The target was a DNA-binding helix-turn-helix protein from Acinetobacter: MSTTATPSPYKFPRRNTYPAAILSELLDGKRITNAQMMDKLNCPHAASVMGHLRNACHWGVLIRDRTKSTYSGLGELTHEKEYWLDGKDIVDLKASDPRVEKFLKANRKS

The starting binder was a 119-residue nanobody: QVQLQESGGGLVQPGGSLRLSCAASGFIGSDYSMSWVRQAPGEGREWVSSITLAGGYTYYADSVKGRFTIARDNVKNTLYLLMDSLKSDDTAVYYCARGRVTRGGKMSWGQGTQVTVSS

Computed backbone of the complex, before any changes:
């Protein structure tokens, strides 16, 4: 039984991992798609990495997504997920949790 | 240049098990991931599993989740794929690959090892 308030359950993944690279982009206010994960990160399966970030690292409550419709090079309609954090949530996180800036600095340092 | 060599494939009955190995001939930095990718006859490549060297984070395709386990041995510089509950749909050439996590670019690939699941 705890006698103190429990901090937020979200965790910051290890540097040089797919979830850390993605979370760093999201905390910088970027929207990122499955195609951009492949292009920027050699990420082989965006949905699996997002599941890790959402569920194992407990970011699922904050990460938003939508399905975008796009056209392939052959003119066929396709669907692609886009992910982001709301701007106000980013501001609130940075103001209330010093681990956020520490995480961002560590990931930029590589 | 890192070279990758797969081994451990073979013929197995449905429900059986195999362990694939991928020996790397050079240093693989902590900013890399290693992956297994398979290709069945007449089909495109299908990603199977990946592990990030940092943190040892593992990822699996839905088609193999719960049946396959990716692992690595840093001392032997070897990547493994432990395959259980094999099905005929798992028949393919299995390739080992590596690439940087934080920067897009070329994947390095092995030569492949054949897995055949036949009743």
């Amino acid at each position: 039984m705890s006698t103190t308030a429990t901090p937020s359950p979200y965790k910051f993944p290890r540097r040089n991992t797919y979830p850390a690279a993605i979370l760093s982009e999201l905390l910088d206010g970027k929207r990122i798609t499955n195609a951009q994960m492949m292009d920027k990160l050699n990420c082989p399966h965006a949905a699996s990495v997002m599941g890790h970030l959402r569920n194992a690292c407990h970011w699922g409550v904050l990460i938003r997504d939508r399905t975008k419709s796009t056209y392939s090079g052959l003119g066929e309609l396709t669907h692609e997920k886009e992910y982001w954090l709301d701007g106000k949530d980013i501001v609130d996180l940075k103001a209330s949790d010093p681990r956020v800036e520490k995480f961002l600095k560590a990931n930029r340092k590589s | 240049q890192v070279q990758l060599q797969e081994s451990g494939g073979g013929l197995v009955q449905p429900g059986g098990s195999l362990r694939l190995s991928c020996a790397a001939s050079g240093f693989i930095g902590s900013d890399y991931s290693m992956s297994w990718v398979r290709q069945a006859p007449g089909e495109g490549r299908e990603w199977v599993s990946s592990i990030t060297l940092a943190g040892g984070y593992t990822y699996y395709a839905d088609s193999v989740k719960g049946r396959f386990t990716i692992a690595r041995d840093n001392v032997k510089n070897t990547l493994y794929l432990l395959m259980d509950s094999l099905k005929s749909d798992d028949t393919a050439v299995y390739y080992c690959a590596r690439g940087r996590v934080t920067r897009g670019g070329k994947m390095s690939w092995g030569q492949g090892t054949q897995v055949t699941v036949s009743s």

The site combined target loop residues Arg14, Asn16, Thr17, Asn42 and Pro44 with helical residues including Tyr18, Lys40, Ser48 and His52. The binder's three recognition loops, CDR1 to CDR3, converged on target Asn16 to Tyr18, with CDR2 extending toward His52 and the CDR3 backbone running past Lys40 and Asn42. Numbering is sequential along each chain and follows no antibody scheme. All structures and outcomes here came from computation, and none was measured. The starting design was the first reference.

The first variant put leucine in place of Thr52 in CDR2 and isoleucine in place of Val101 in CDR3. Both original residues lay against target Thr17 and Tyr18, and the valine also met Asn16. The pair severely compromised predicted affinity. No reliable complex emerged. Crowding around Tyr18 was plausible, but neither substitution could be blamed individually.

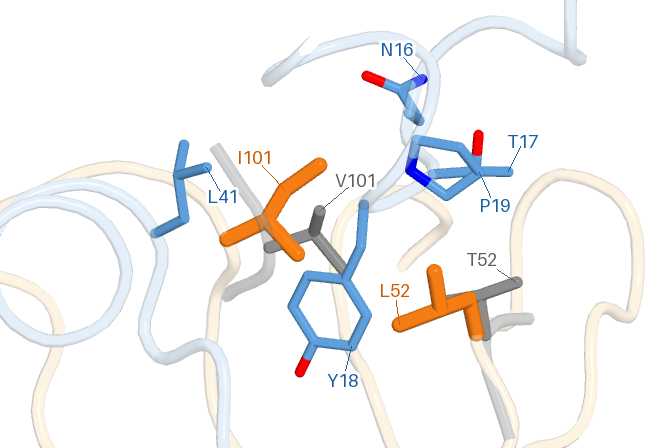
Leucine in place of Thr52 and isoleucine in place of Val101, overlaid on the reference pose, with old side chains gray, new ones orange and target residues, including Asn16, Thr17 and Tyr18, blue. Here and below, any dashes link polar atoms that lie close in one sampled model; a bond that most other predictions lack is treated as absent in the text.

Valine in place of Thr52 came with lysine in place of Ala54, changing CDR2 residues that touched target Thr17 and Tyr18, and Asn16, respectively. Predicted affinity afterward was greatly reduced. The binder could not be placed with confidence. Valine is about threonine's size, so the missing hydroxyl or the long, charged lysine may have been responsible.

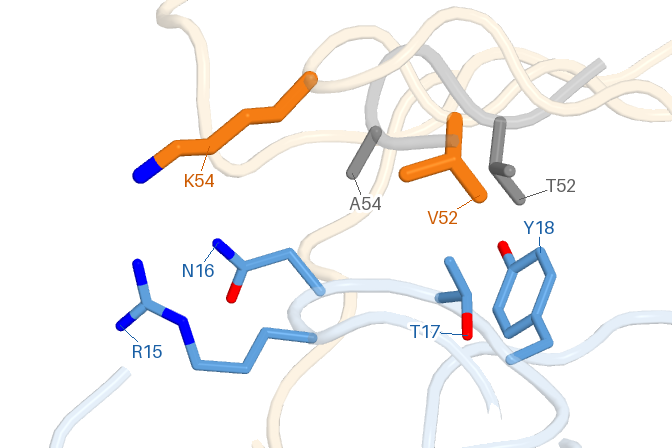
Valine in place of Thr52 and lysine in place of Ala54, beside target Arg15 through Tyr18.

Another variant paired asparagine in place of Tyr57 with isoleucine in place of Val101. The CDR2 tyrosine had hydrogen-bonded to the target's Arg14 backbone and rested against Arg14, Thr17, Pro19 and His52, while the valine covered Asn16 to Tyr18. What this did, basically, was sharply reduce modelled binding. No dependable pose remained, and either the lost ring or the enlarged CDR3 side chain could have contributed.

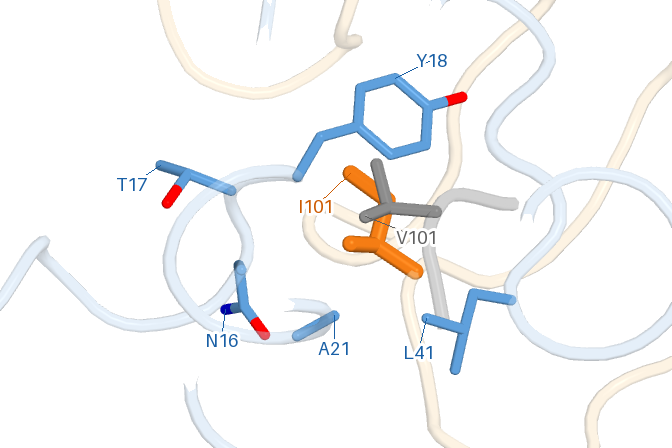
Isoleucine in place of Val101, near target Asn16, Thr17, Tyr18 and Leu41.

Isoleucine in place of Gly104 was tested alone, at a CDR3 position whose backbone hydrogen-bonded to that of target Lys40. With it swapped in, the nanobody ended up a far weaker predicted binder. Its placement was uncertain, but a branched side chain probably lacked room or restricted a backbone shape available to glycine.

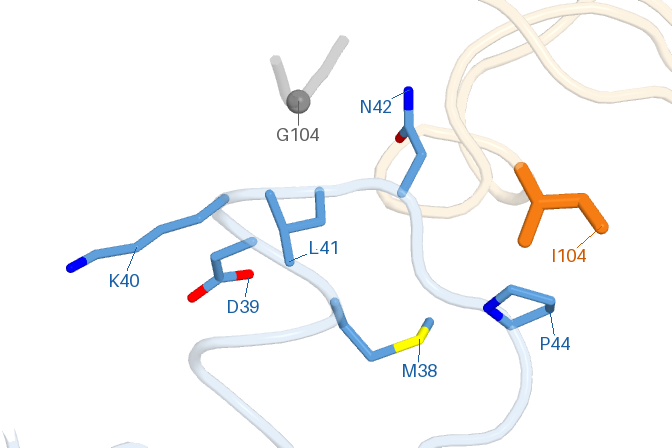
Isoleucine in place of Gly104, overlaid on the reference pose near target Met38 through Asn42.

Arginine in place of Ser33 accompanied leucine in place of Gly104. The CDR1 serine had touched and hydrogen-bonded to target Tyr18, and the glycine had bonded to the Lys40 backbone. The computed binding outlook was strongly negative. There was no trustworthy complex to inspect, though added bulk could have disrupted either hydrogen bond.

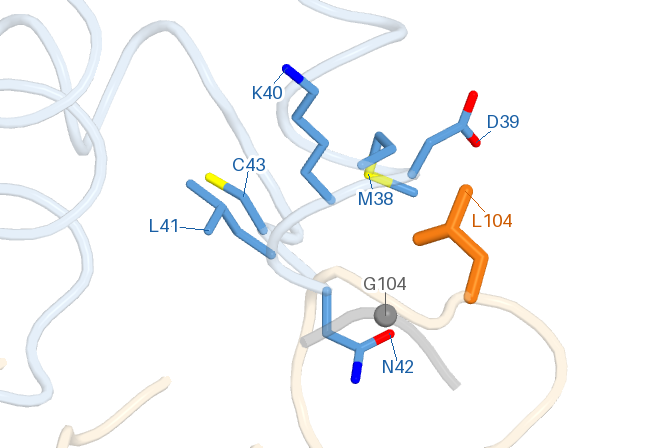
Leucine in place of Gly104, overlaid on the reference pose near target Met38 through Cys43.

Next came alanine in place of Ser50 in CDR2 and proline in place of Gly99 in CDR3. The originals only grazed target Pro44 and Asn42, respectively. With both adopted, the binder was predicted to hold the target far more loosely. It had no convincing pose, and such faint contacts did not explain the loss. Proline might have distorted the base of CDR3.

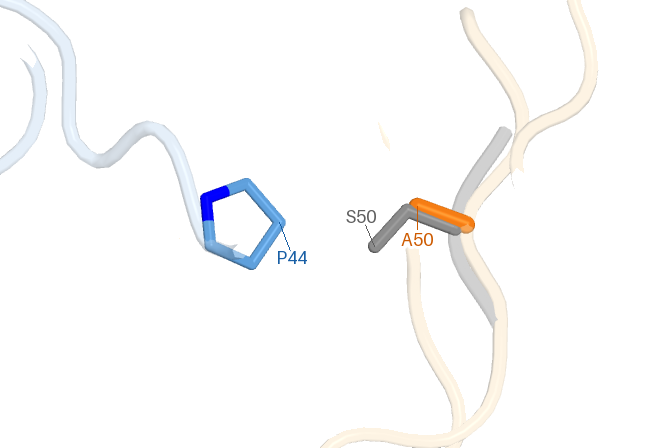
Alanine in place of Ser50, overlaid on the reference pose beside target Pro44.

Glycine in place of Ser30 in CDR1 was combined with tyrosine in place of Gly55 in CDR2. The serine had brushed target Asn16, and the glycine Arg14. These substitutions badly compromised expected affinity. The binding arrangement was unresolved, leaving a floppier CDR1 and an oversized ring in CDR2 as possible causes.

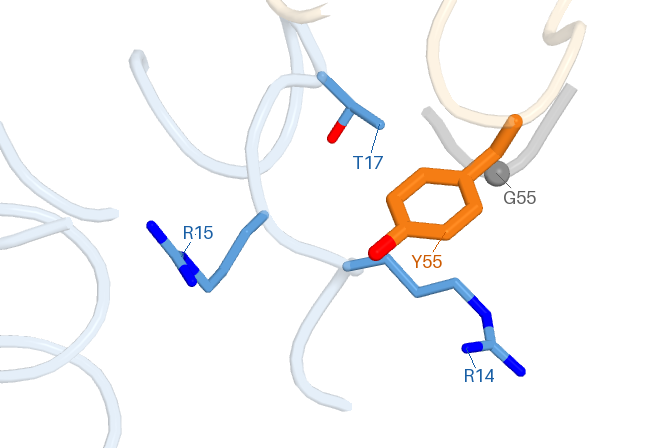
Tyrosine in place of Gly55, near target Arg14, Arg15 and Thr17.

Asparagine in place of Asp31 altered a CDR1 residue that leaned on target Asn16. Predicted affinity after this substitution was improved, and the variant became the reference. The asparagine kept the same contact, so the contacts offered no explanation. Since the two side chains are nearly the same shape, a neutral amide may have been less costly to shield from water than a carboxylate.

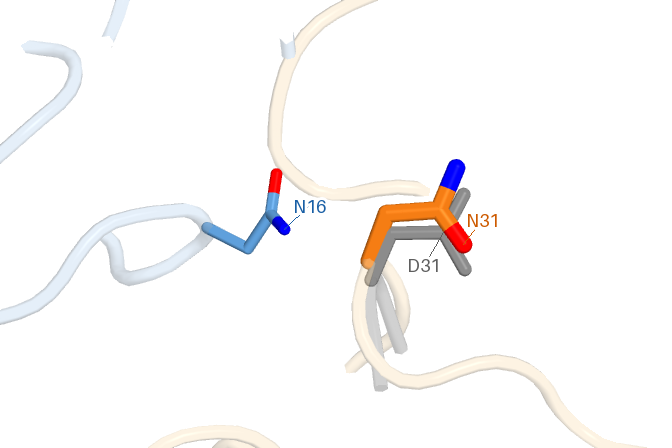
Asparagine in place of Asp31, beside target Asn16.

Proline in place of the new Asn31 was tried with methionine in place of Val101. Both outgoing residues touched target Asn16, and the valine also touched Thr17 and Tyr18. The net effect was to reduce predicted binding, so the reference stood. Both replacements kept those partners, but the backbone bond with target Lys40 moved from binder Gly104 to Arg103, whose positive charge now lay near the lysine's. That shift might have accounted for the decline.

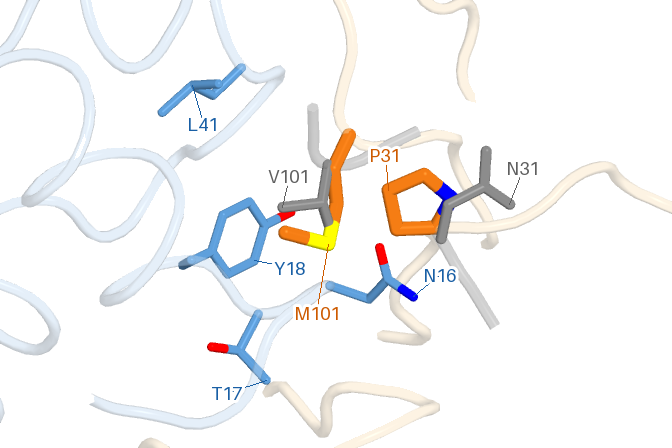
Proline in place of Asn31 and methionine in place of Val101, near target Asn16 through Tyr18.

Within CDR2, arginine in place of Ser50 joined aspartate in place of Tyr57. In the current reference, the serine touched and hydrogen-bonded to target His45, while the tyrosine bonded to the Arg14 backbone and spanned Arg14, Thr17, Pro19 and His52. The swap left a much weaker binder in the prediction. No credible pose was found. The arginine may have been too large, or the aspartate unable to replace the ring's broad contact.

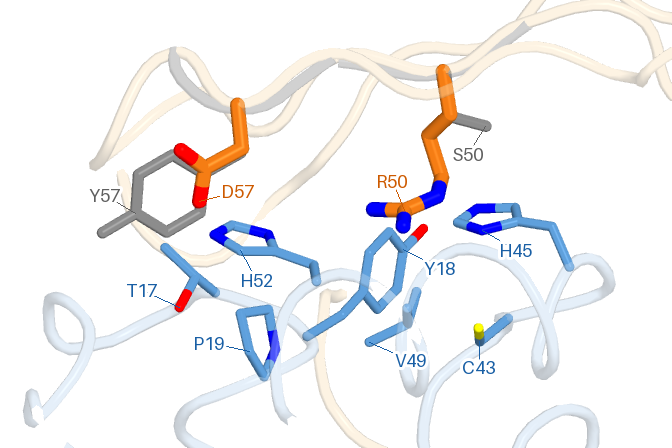
Arginine in place of Ser50 and aspartate in place of Tyr57, overlaid on the reference pose near target Pro19, His45 and His52.

Tyrosine in place of Ala54 was paired with aspartate in place of Arg103. The CDR2 alanine sat against target Asn16, whereas the CDR3 arginine scarcely reached Lys40. The modelled outlook for binding was very poor. With the complex uncertain, the effects of extra bulk and charge reversal could not be separated, though any attraction to Lys40 was evidently insufficient.

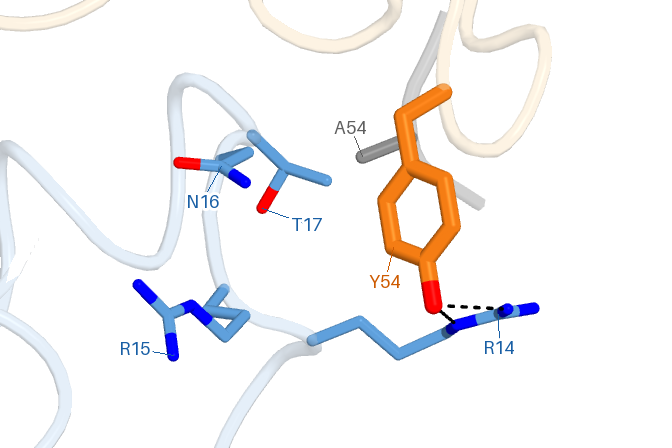
Tyrosine in place of Ala54, beside target Arg14 through Thr17.

A further variant put leucine in place of both Gly55 and Gly99, which made glancing contact with target Arg14 and Asn42, respectively. Once it carried both leucines, the binder was expected to bind far more loosely. It found no well-defined position, perhaps because one or both loops could not accommodate a large hydrophobic group.

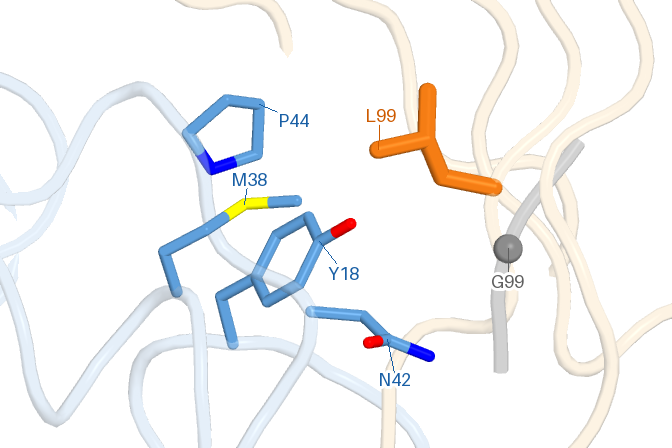
Leucine in place of Gly99, near target Tyr18, Met38, Asn42 and Pro44.

Asparagine in place of Ser50 came with leucine in place of Tyr59, also in CDR2. The serine had bonded to target His45, and the tyrosine had nestled among Tyr18, His45, Ser48, Val49 and His52, hydrogen-bonding to the last. The combination heavily compromised computed affinity. No new contacts could be trusted. Leucine lacks tyrosine's reach and hydroxyl, a plausible cause, although every variant that replaced Ser50 had fared badly.

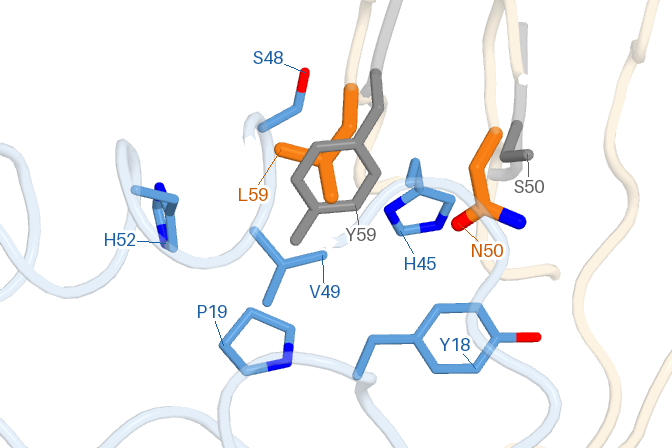
Asparagine in place of Ser50 and leucine in place of Tyr59, near target Tyr18, His45, Ser48 and His52.

Aspartate in place of Gly55 and serine in place of Gly99 revisited the positions that skimmed target Arg14 and Asn42. Predicted affinity was improved, and both entered the reference alongside Asn31. The aspartate lay against target Thr17 and the serine hydrogen-bonded to Asn42. The binder's Ala54 backbone gained a bond to target Arg14, and binder Thr102 gained contact with Ala21 and a backbone bond with Leu41. Meanwhile, binder Tyr57 lost its bond and contact with target Arg14, and binder Thr52 left Thr17. The small polar groups seemed to reseat the loops favorably, though neither substitution was isolated.

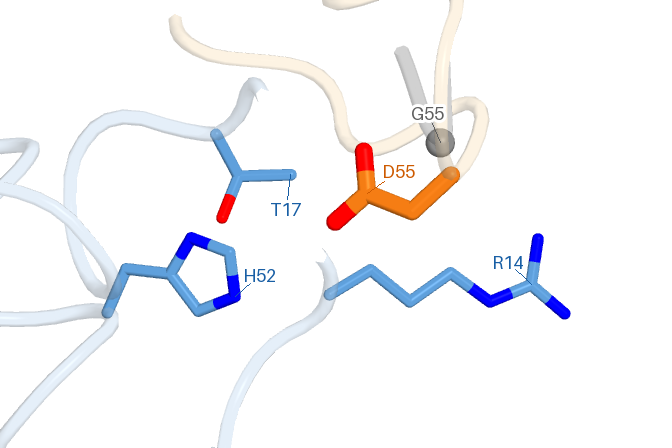
Aspartate in place of Gly55, near target Arg14, Thr17 and His52.

Proline in place of Arg103 removed a side chain that now hydrogen-bonded to the backbone of target Ser110. Essentially, this left predicted binding as it was, and the reference kept arginine. The proline rested on target Leu41, while binder Thr102 lost its backbone bond with that residue. The new contact may have offset the lost bonds, or those bonds may have contributed little.

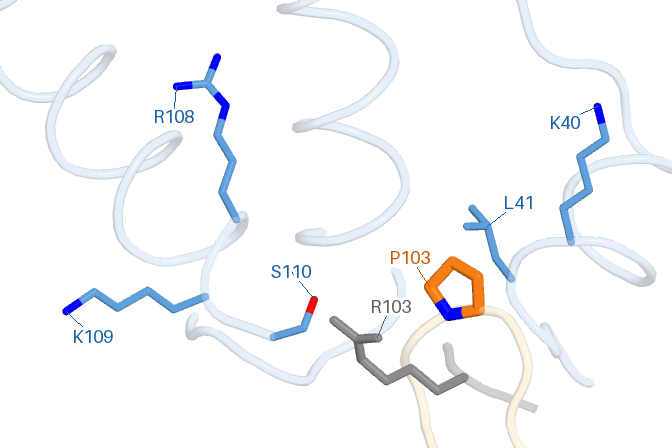
Proline in place of Arg103, near target Lys40, Leu41 and Ser110.

Leucine in place of Asp55 changed the CDR2 residue lying against target Thr17. That swap alone produced a far weaker predicted binder. No reliable pose survived. Together with the earlier paired tests of tyrosine and leucine here, the result suggested that bulky hydrophobic groups suited this polar patch poorly, while aspartate might benefit from the nearby target Arg14.

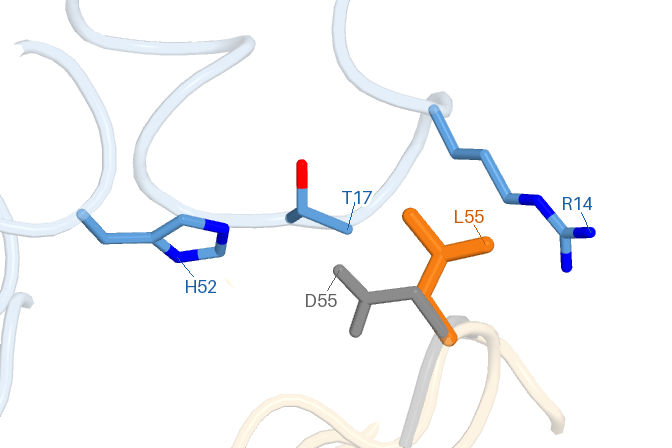
Leucine in place of Asp55, overlaid on the reference pose near target Arg14, Thr17 and His52.

Glycine in place of Thr102 was combined with asparagine in place of Arg103 in CDR3. The threonine had touched target Ala21 and shared a backbone bond with Leu41, and the arginine had bonded to the Ser110 backbone. The predicted binding outlook was positive, and this variant became the reference. Gly102 kept the Leu41 bond, the Asn103 backbone bonded to target Asn42, and binder Gly104 recovered the Lys40 backbone bond seen in the starting design. Greater flexibility or the removal of a positive charge near Lys40 may have helped the loop settle.

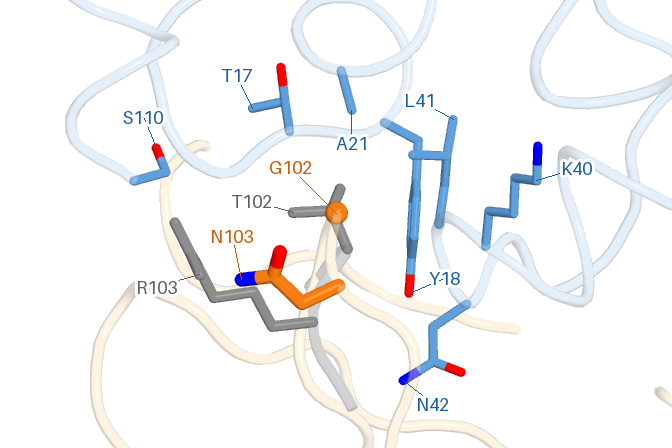
Glycine in place of Thr102 and asparagine in place of Arg103, near target Ala21, Lys40, Leu41, Asn42 and Ser110.

That variant, carrying Asn31, Asp55, Ser99, Gly102 and Asn103, was the best overall, with a confidently modelled interface and predicted binding far better than the start's. Its sequence was: QVQLQESGGGLVQPGGSLRLSCAASGFIGSNYSMSWVRQAPGEGREWVSSITLADGYTYYADSVKGRFTIARDNVKNTLYLLMDSLKSDDTAVYYCARSRVGNGGKMSWGQGTQVTVSS

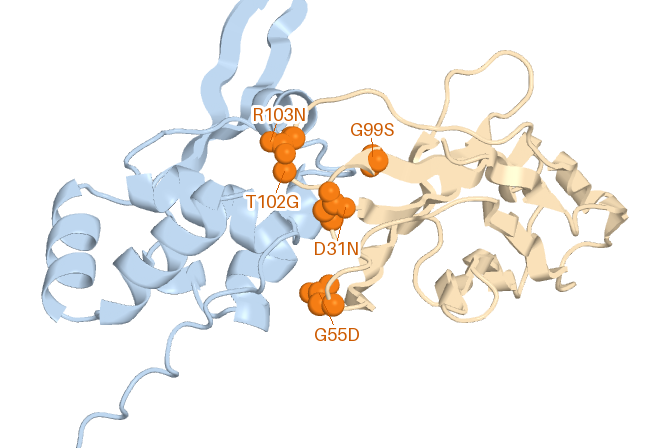
The whole final complex, with the target pale blue, the binder pale orange and side chains that differ from the start shown as orange spheres.

Overall, the predictions favored compact side chains around target Asn16 to Tyr18: a neutral amide at binder position 31, small hydroxyl-bearing residues at 33 and 52, alanine at 54, aspartate at 55 and valine at 101. Aromatic residues covered the neighboring surface, with binder Tyr57 on target His52, binder Tyr59 on Ser48, Val49 and His52, and framework Trp47 on Pro44 and His45, where the binder's small Ser50 also met Pro44. CDR3 held target Lys40 to Asn42 through the backbone of positions 100 and 102 to 104. It fared best in the models with serine at 99, glycines at 102 and 104, and asparagine at the more tolerant 103.

The predictions most clearly disfavored bulky hydrophobic residues at binder positions 55 and 104, where single substitutions caused large losses. They also argued against replacing Ser50, Thr52 or either of those tyrosines, enlarging positions 33, 54 or 101, and putting proline or leucine at 99, although those cautions rested only on paired substitutions.